# Side-chain replacements in a nanobody modelled against a Caldivirga phosphoribosyltransferase

The surface that the nanobody covered on its target, a phosphoribosyltransferase from Caldivirga, was built from loops, strands and adjoining helices. It combined tryptophans and a largely nonpolar N-terminal segment with acidic and basic side chains. All structures and binding outcomes described here were predicted by computation, and none came from an assay.

Target sequence: MNLMVEFKYLSWDDVMDLTIKVSESIVRDNYRPNIVVGVARGGVVIAKIIEDILGIGNMTSIEVKLYKGINNRGEEAKIAQPLPVSVKGLRVLLVDDVSDTGTTLSTAYNYLKEQGAAEIKTATLMIKPWTRFKPDYYADEATAWIIFPWELGETIRELGNRFDAALGEARNNSIVSRIRNLVHNTPTNTK

Starting nanobody sequence: EVQLLESGGGEVQPGGSLRLSCAASGFIFDDHFFSWYRQAPGKQREWVSTIITEDFIIYAESVKGRFTISRDNAKNTLYLQMSSLRAEDTAVYYCATYLFPQRGGRRRSGPAYWGQGTLVTVKP

Predicted structure:
Amino acid sequence: MNLMVEFKYLSWDDVMDLTIKVSESIVRDNYRPNIVVGVARGGVVIAKIIEDILGIGNMTSIEVKLYKGINNRGEEAKIAQPLPVSVKGLRVLLVDDVSDTGTTLSTAYNYLKEQGAAEIKTATLMIKPWTRFKPDYYADEATAWIIFPWELGETIRELGNRFDAALGEARNNSIVSRIRNLVHNTPTNTK
Amino acid sequence: EVQLLESGGGEVQPGGSLRLSCAASGFIFDDHFFSWYRQAPGKQREWVSTIITEDFIIYAESVKGRFTISRDNAKNTLYLQMSSLRAEDTAVYYCATYLFPQRGGRRRSGPAYWGQGTLVTVKP
């Protein structure tokens, strides 16, 4: 029996490189959004970077939650945090970090249409080859478990003792090791 | 503890058919989704197909219409029915499952447990 855990850790420099590639694609397409909508939580990080690079000056977020279907098969999604502002008549850039099954993006896309967006184009840094929702703009494709730099604490807590094996050489990265030490030395005491 | 064992590979003439099987154990089969991958000599491993549910099946463009992925939950077995085989389909075929099953509110593309592979050779 082989445990084969395949990870792709992205540093902040990697994130910037991928986000620049996505931004370049938007410019080449001559798409001029007047609002960026980030899917919370990771999509908001990327939405802010793109909003800054492209000088859009207008940004908001939504939250989508995924659930198992009623028959314990398939995925369902709900808007858990709706738009705080109107997108009616606007050209929207909808942004997330990864399009995996595509359910999150398809749900958010349909919600924005229902809210009266005049145009919606979609962007992620990464896609999975099995996604049912290929965004209009993406930088790369991977099959591995993607670990973003804003997820290190969550990932360390989830993997526990398996974190060092999962990251291999990346565990020696200064940022990774400092965060790992913080998480390890900080007891969780939540009410 | 997770085990995936592929079988059904072999030699076949162009235009022929093969059915690959992947027997799974050591986890709750119904809670996982599965993929097939292949690796031709001297090439990088490529994704072939994924089944999440019977209503959520995706194929690589190169195999769409020729390959059918399916699962039998009662037998804990994944299948790949391959037809209209071509020389470029020659590869070692691997099944894989997510290490971490789907969880509410989280987006997971799994690291995967992999089988050891089964060789498919399509004669020139």

Residues are numbered sequentially along each chain, without an antibody numbering scheme. In the starting design, binder W47, T50, I58 and Y98 gathered around target W130, while the binder's CDR3 loop reached target D100, K128, W145 and E158. This design served as the first running best.

## 1. Y98M and G104V

In CDR3, Y98 rested against target W130, and G104 grazed target L66. With both replaced, predicted affinity was essentially unchanged, and the running best was retained. M98 still lay against W130, while V104 only brushed target V64, suggesting that position 98 did not require an aromatic ring.

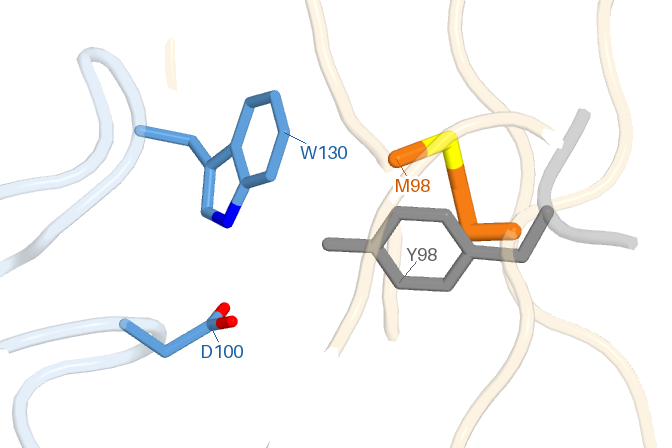
Y98M near target D100 and W130, with the old side chain in gray, the new one in orange and target residues in blue. Here and below, any dashes link polar atoms that lie close in one sampled model; only those that persist from model to model count as bonds in the text.

## 2. S35T, Q102L and R107L

S35 in CDR1 made marginal contact with target W130, as did CDR3 residues Q102 and R107 with target K68 and L66, respectively. The variant was a poorer predicted binder and was set aside. It could not be placed reliably on the target, so neither the cause nor the responsible replacement could be identified.

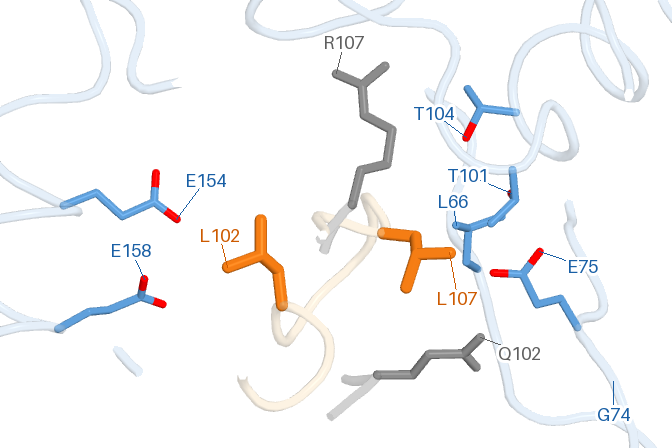
R107L and Q102L with target L66, G74, E75, T101, T104, E154 and E158.

## 3. R108L

R108 in CDR3 lay against target W145 and formed a salt bridge with target E158. Predicted affinity was far lower with leucine, so arginine stayed. No dependable complex emerged, but a likely explanation was the loss of a positive charge beside an acidic helix.

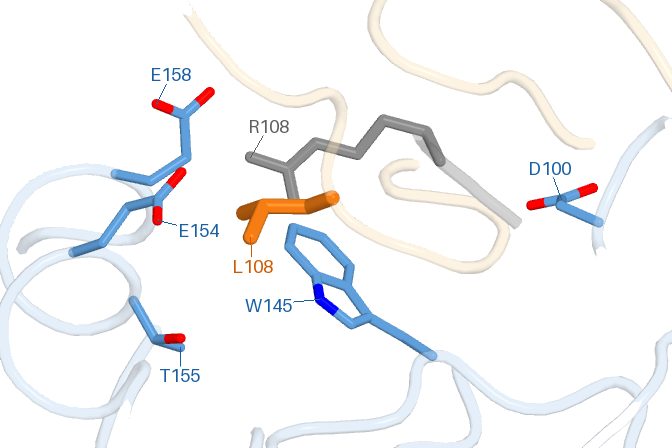
R108L with target D100, W145, E154, T155 and E158.

## 4. G110S

G110 in CDR3 lightly touched target T143 and W145. The serine variant was expected to be a weaker binder and was not kept. Its placement was uncertain, although the loop may have needed glycine's small size or backbone freedom here.

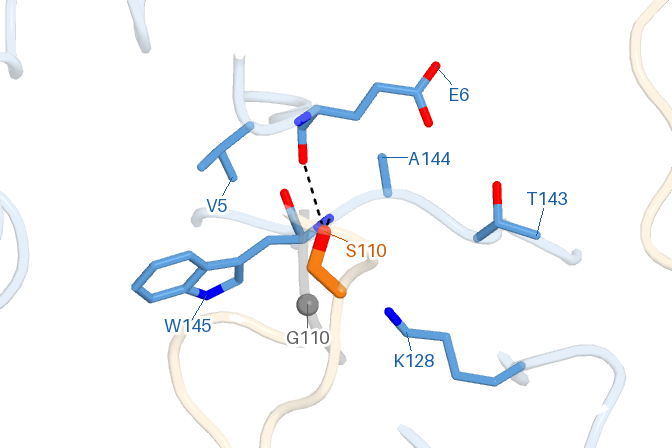
G110S among target V5, E6, K128, T143, A144 and W145.

## 5. S35E

Binder S35, at the fringe of target W130, was replaced alone. The result was a much poorer predicted binder, and the running best stood. The model gave no trustworthy arrangement; plausibly, a longer, charged side chain was hard to bury beside the tryptophan ring.

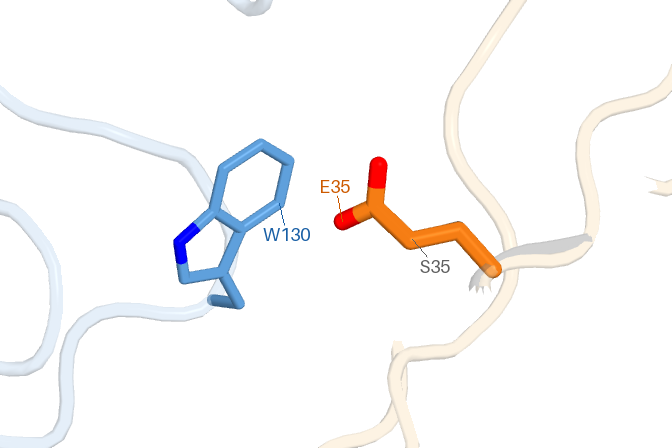
S35E beside target W130, with the variant laid onto the earlier design's pose.

## 6. I58T

I58 in CDR2 sat against target W130 and R132. With threonine, predicted affinity was higher, and this variant became the running best. T58 remained against W130 and hydrogen-bonded to its backbone, while binder W114 gained a hydrogen bond to the backbone of target M4. Threonine probably suited this loop because it kept a compact, branched shape while adding a hydroxyl.

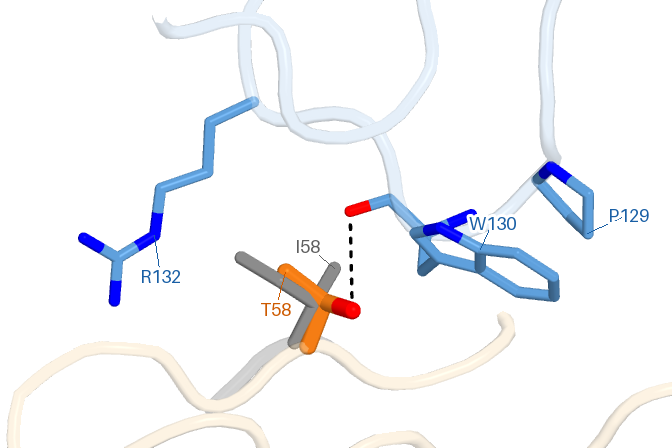
I58T with target P129, W130 and R132.

## 7. S109R

S109 in CDR3 hydrogen-bonded to target D100 and K128, and its backbone also bonded to D100. The arginine variant was expected to be a far weaker binder and was dropped.

The nanobody shifted, with R109 meeting target W145 and forming salt bridges to target E151 and E154. Binder R107 paired with target D97 and E151, and binder R108 with target E75. These new charge pairs apparently could not compensate for losing the close polar fit of serine.

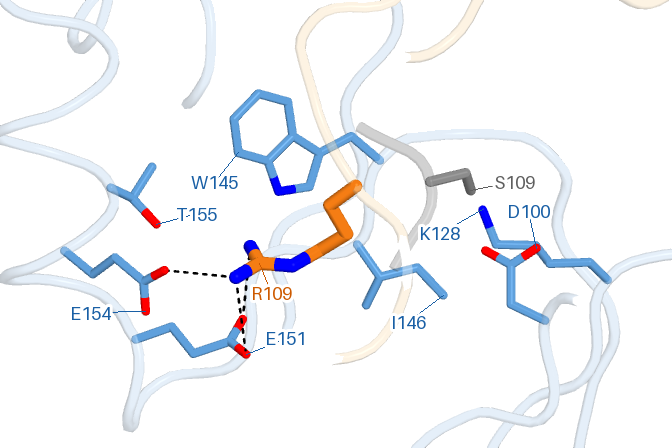
S109R with target D100, K128, W145, I146, E151, E154 and T155.

## 8. T58Q

Binder T58 touched target W130 and hydrogen-bonded to its backbone. Glutamine made predicted affinity much lower, so threonine was kept. No reliable structure was obtained. Since glutamine can also form hydrogen bonds, the comparison suggested that a short, branched shape mattered beyond polarity alone.

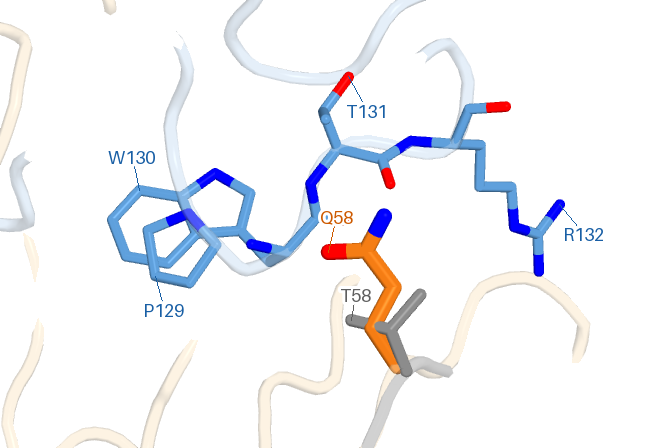
T58Q with target P129, W130, T131 and R132, the variant laid onto the earlier design's pose.

## 9. Y98T, P101L and A112L

Within CDR3, Y98 contacted target W130, P101 had no persistent partner, and A112 skimmed target M4 and V5. Together the replacements gave a better predicted binder, and all were carried forward.

T98 had no lasting target contact, but L112 settled against target W130 and T143, and L101 against target W145. Binder R103 also gained a salt bridge with target E151. L112 may have taken over the tyrosine's nonpolar role, although the individual contributions were not separated.

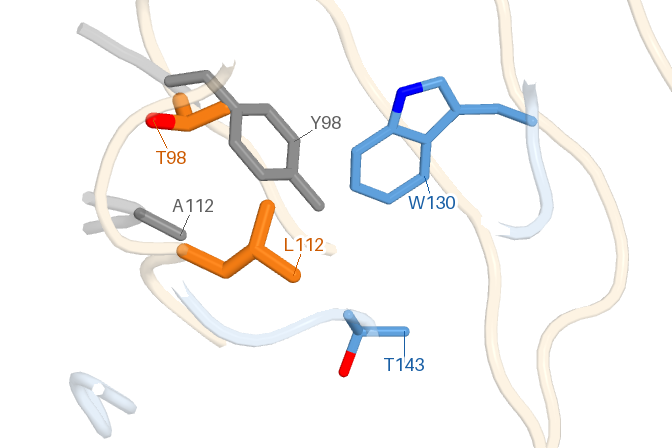
A112L and Y98T beside target W130 and T143.

## 10. L101P and Q102S

Binder L101 leaned on target W145, while Q102 only just reached target L66 and E154. This variant, which restored the original proline, was expected to be a stronger binder and became the running best.

In a shifted pose, P101 met target E75 and T101. S102 nestled against target L66, Y67 and E75, hydrogen-bonding to E75 through both backbone and side chain. Binder F33 and I52 gained contact with target T101, binder F100 moved from that residue to target G74, and binder R103 lost target W145 and E151. A rigid proline beside a small hydrogen-bonding residue may have fitted the loop to these strands, but neither replacement could be credited alone.

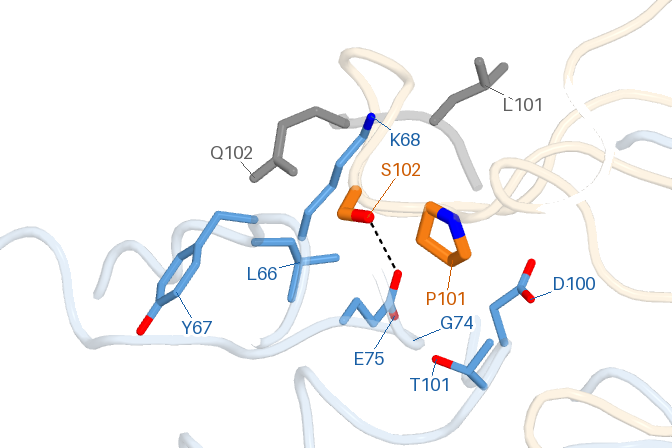
Q102S and L101P with target L66, Y67, K68, G74, E75, D100 and T101, the old binder laid onto the new pose.

## 11. R106P and R107L

In CDR3, R106 lay along target W145, formed salt bridges with target E151, E154 and E158, and hydrogen-bonded to target T155. R107 paired with target D96, bonded to the backbone of target V39 and A40, and contacted target V39, L66 and T104. Predicted affinity was far lower after both were replaced, and the variant was rejected.

The pose moved, leaving P106 and L107 in glancing contact with target L66 and D100, respectively. Binder F33, F100 and P101 also lost contacts. Removing long, positive side chains from an acidic region was the likely cause, perhaps compounded by proline's restriction of the backbone.

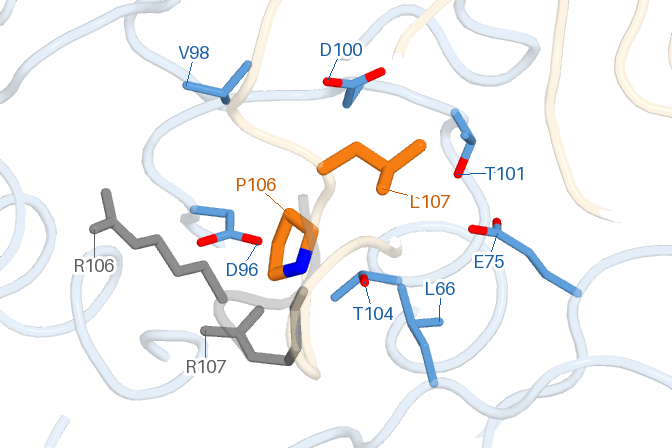
R107L and R106P with target L66, E75, D96, V98, D100, T101 and T104, the old binder laid onto the new pose.

## 12. T50W

T50 in CDR2 abutted target W130. Tryptophan produced a much poorer predicted binder and was not adopted. The complex could not be modelled with confidence, but the bulky ring probably crowded the space that received W130.

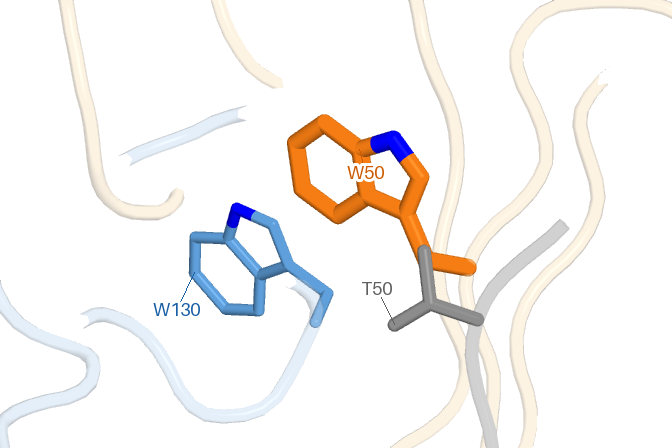
T50W beside target W130.

## 13. E54D, P101L and S102G

E54 in CDR2 had no consistent target contact. Binder P101 touched target E75 and T101, and S102 engaged target L66, Y67 and E75. The variant was expected to be a weaker binder, leaving the running best in place.

As the pose shifted, L101 returned to target W145, while D54 and G102 found no stable partners. Binder F33 and I52 lost target T101, although contacts formed elsewhere, including a salt bridge between binder R106 and target D96. This partial reversal of variant 10 supported the inference that proline and serine worked well together.

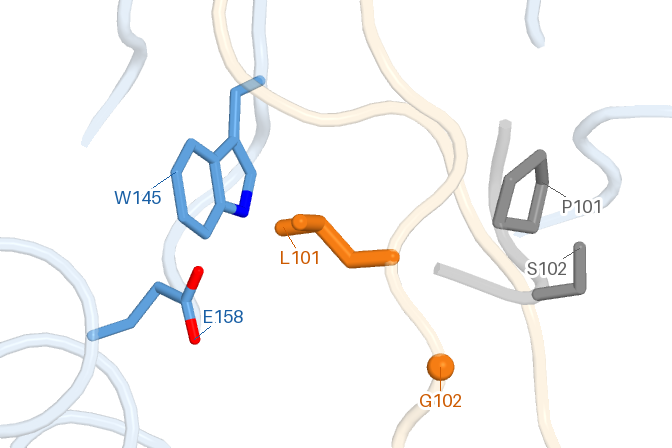
S102G and P101L with target W145 and E158, the old binder laid onto the new pose.

## 14. F100H and P111L

In CDR3, F100 covered target G74 and E75, and P111 fitted against target V5, F7 and W145. Predicted affinity was much lower, and neither replacement was kept.

H100 made no sustained contact, and L111 merely grazed V5. Binder P101 and S102 lost interactions with target E75, while gains elsewhere included a salt bridge from binder R45 to target E6. Poorer nonpolar packing at either position may have unsettled the loop.

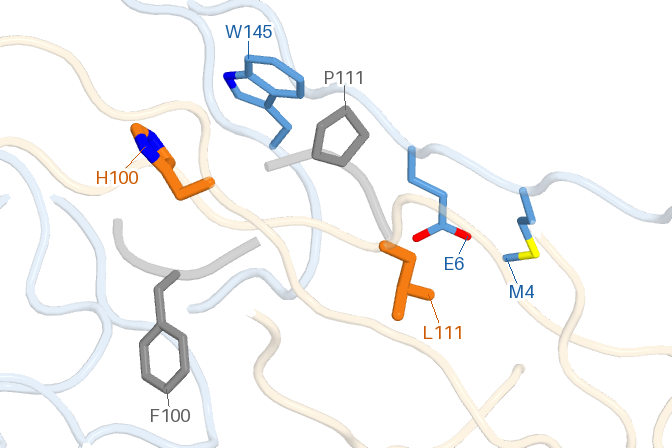
P111L and F100H with target M4, E6 and W145, the old binder laid onto the new pose.

## 15. S35V and R106Y

Binder S35 scarcely reached target W130, whereas R106 engaged target W145, E151, E154, T155 and E158. The variant was a far poorer predicted binder and was discarded.

V35 now rested on W130, but Y106 only skirted target L66 and E75, and binder S102 lost its backbone hydrogen bond to E75. Loss of the arginine's salt bridges was a plausible cause, consistent with variant 11. Valine could not be cleared, however, because every variant that altered position 35 fared worse.

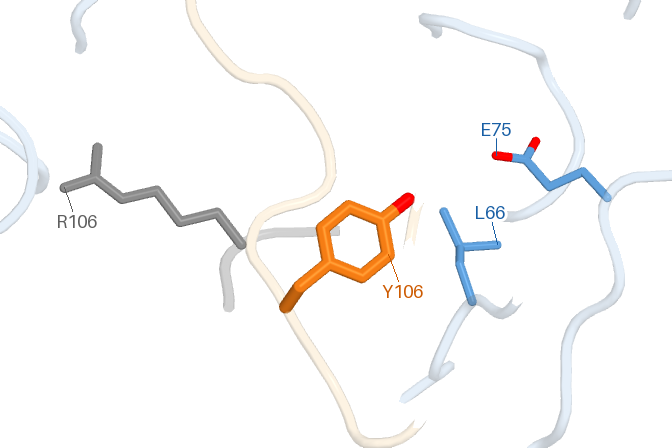
R106Y with target L66 and E75, the old binder laid onto the new pose.

## The final design and the target's preferences

The overall best was variant 10, which differed from the start by I58T, Y98T, Q102S and A112L. It was expected to be a far stronger binder than the starting design, and its interface was modelled with confidence.

Final nanobody sequence: EVQLLESGGGEVQPGGSLRLSCAASGFIFDDHFFSWYRQAPGKQREWVSTIITEDFITYAESVKGRFTISRDNAKNTLYLQMSSLRAEDTAVYYCATTLFPSRGGRRRSGPLYWGQGTLVTVKP

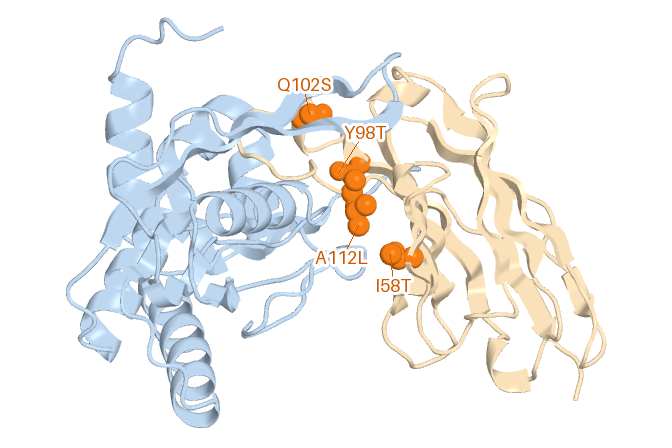
The whole final complex, with the target in pale blue, the binder in pale orange and side chains that differ from the start as orange spheres.

The predictions favored enclosing target W130 with binder F33, W47, T50, T58 and L112, with compact side chains at positions 50 and 58. T58 retained its packing in the final model, though not its earlier hydrogen bond. Along the target's strands, they favored binder F100, P101 and a small, hydrogen-bonding S102 around target E75, with binder P111 against target V5, F7 and W145.

For the target's acidic residues, the predictions favored arginines at binder positions 106 to 108. In the final model, R106 paired with target E151, E154 and E158, R107 with target D96, and R108 with target E151. These were best followed by a small, polar S109 at target D100, then glycine at position 110.

The changes to avoid, on these predictions, were removing those arginines, enlarging binder position 50 or 110, and placing glutamate at 35 or glutamine at 58. Arginine at 109 was also disfavored, despite the salt bridges it formed.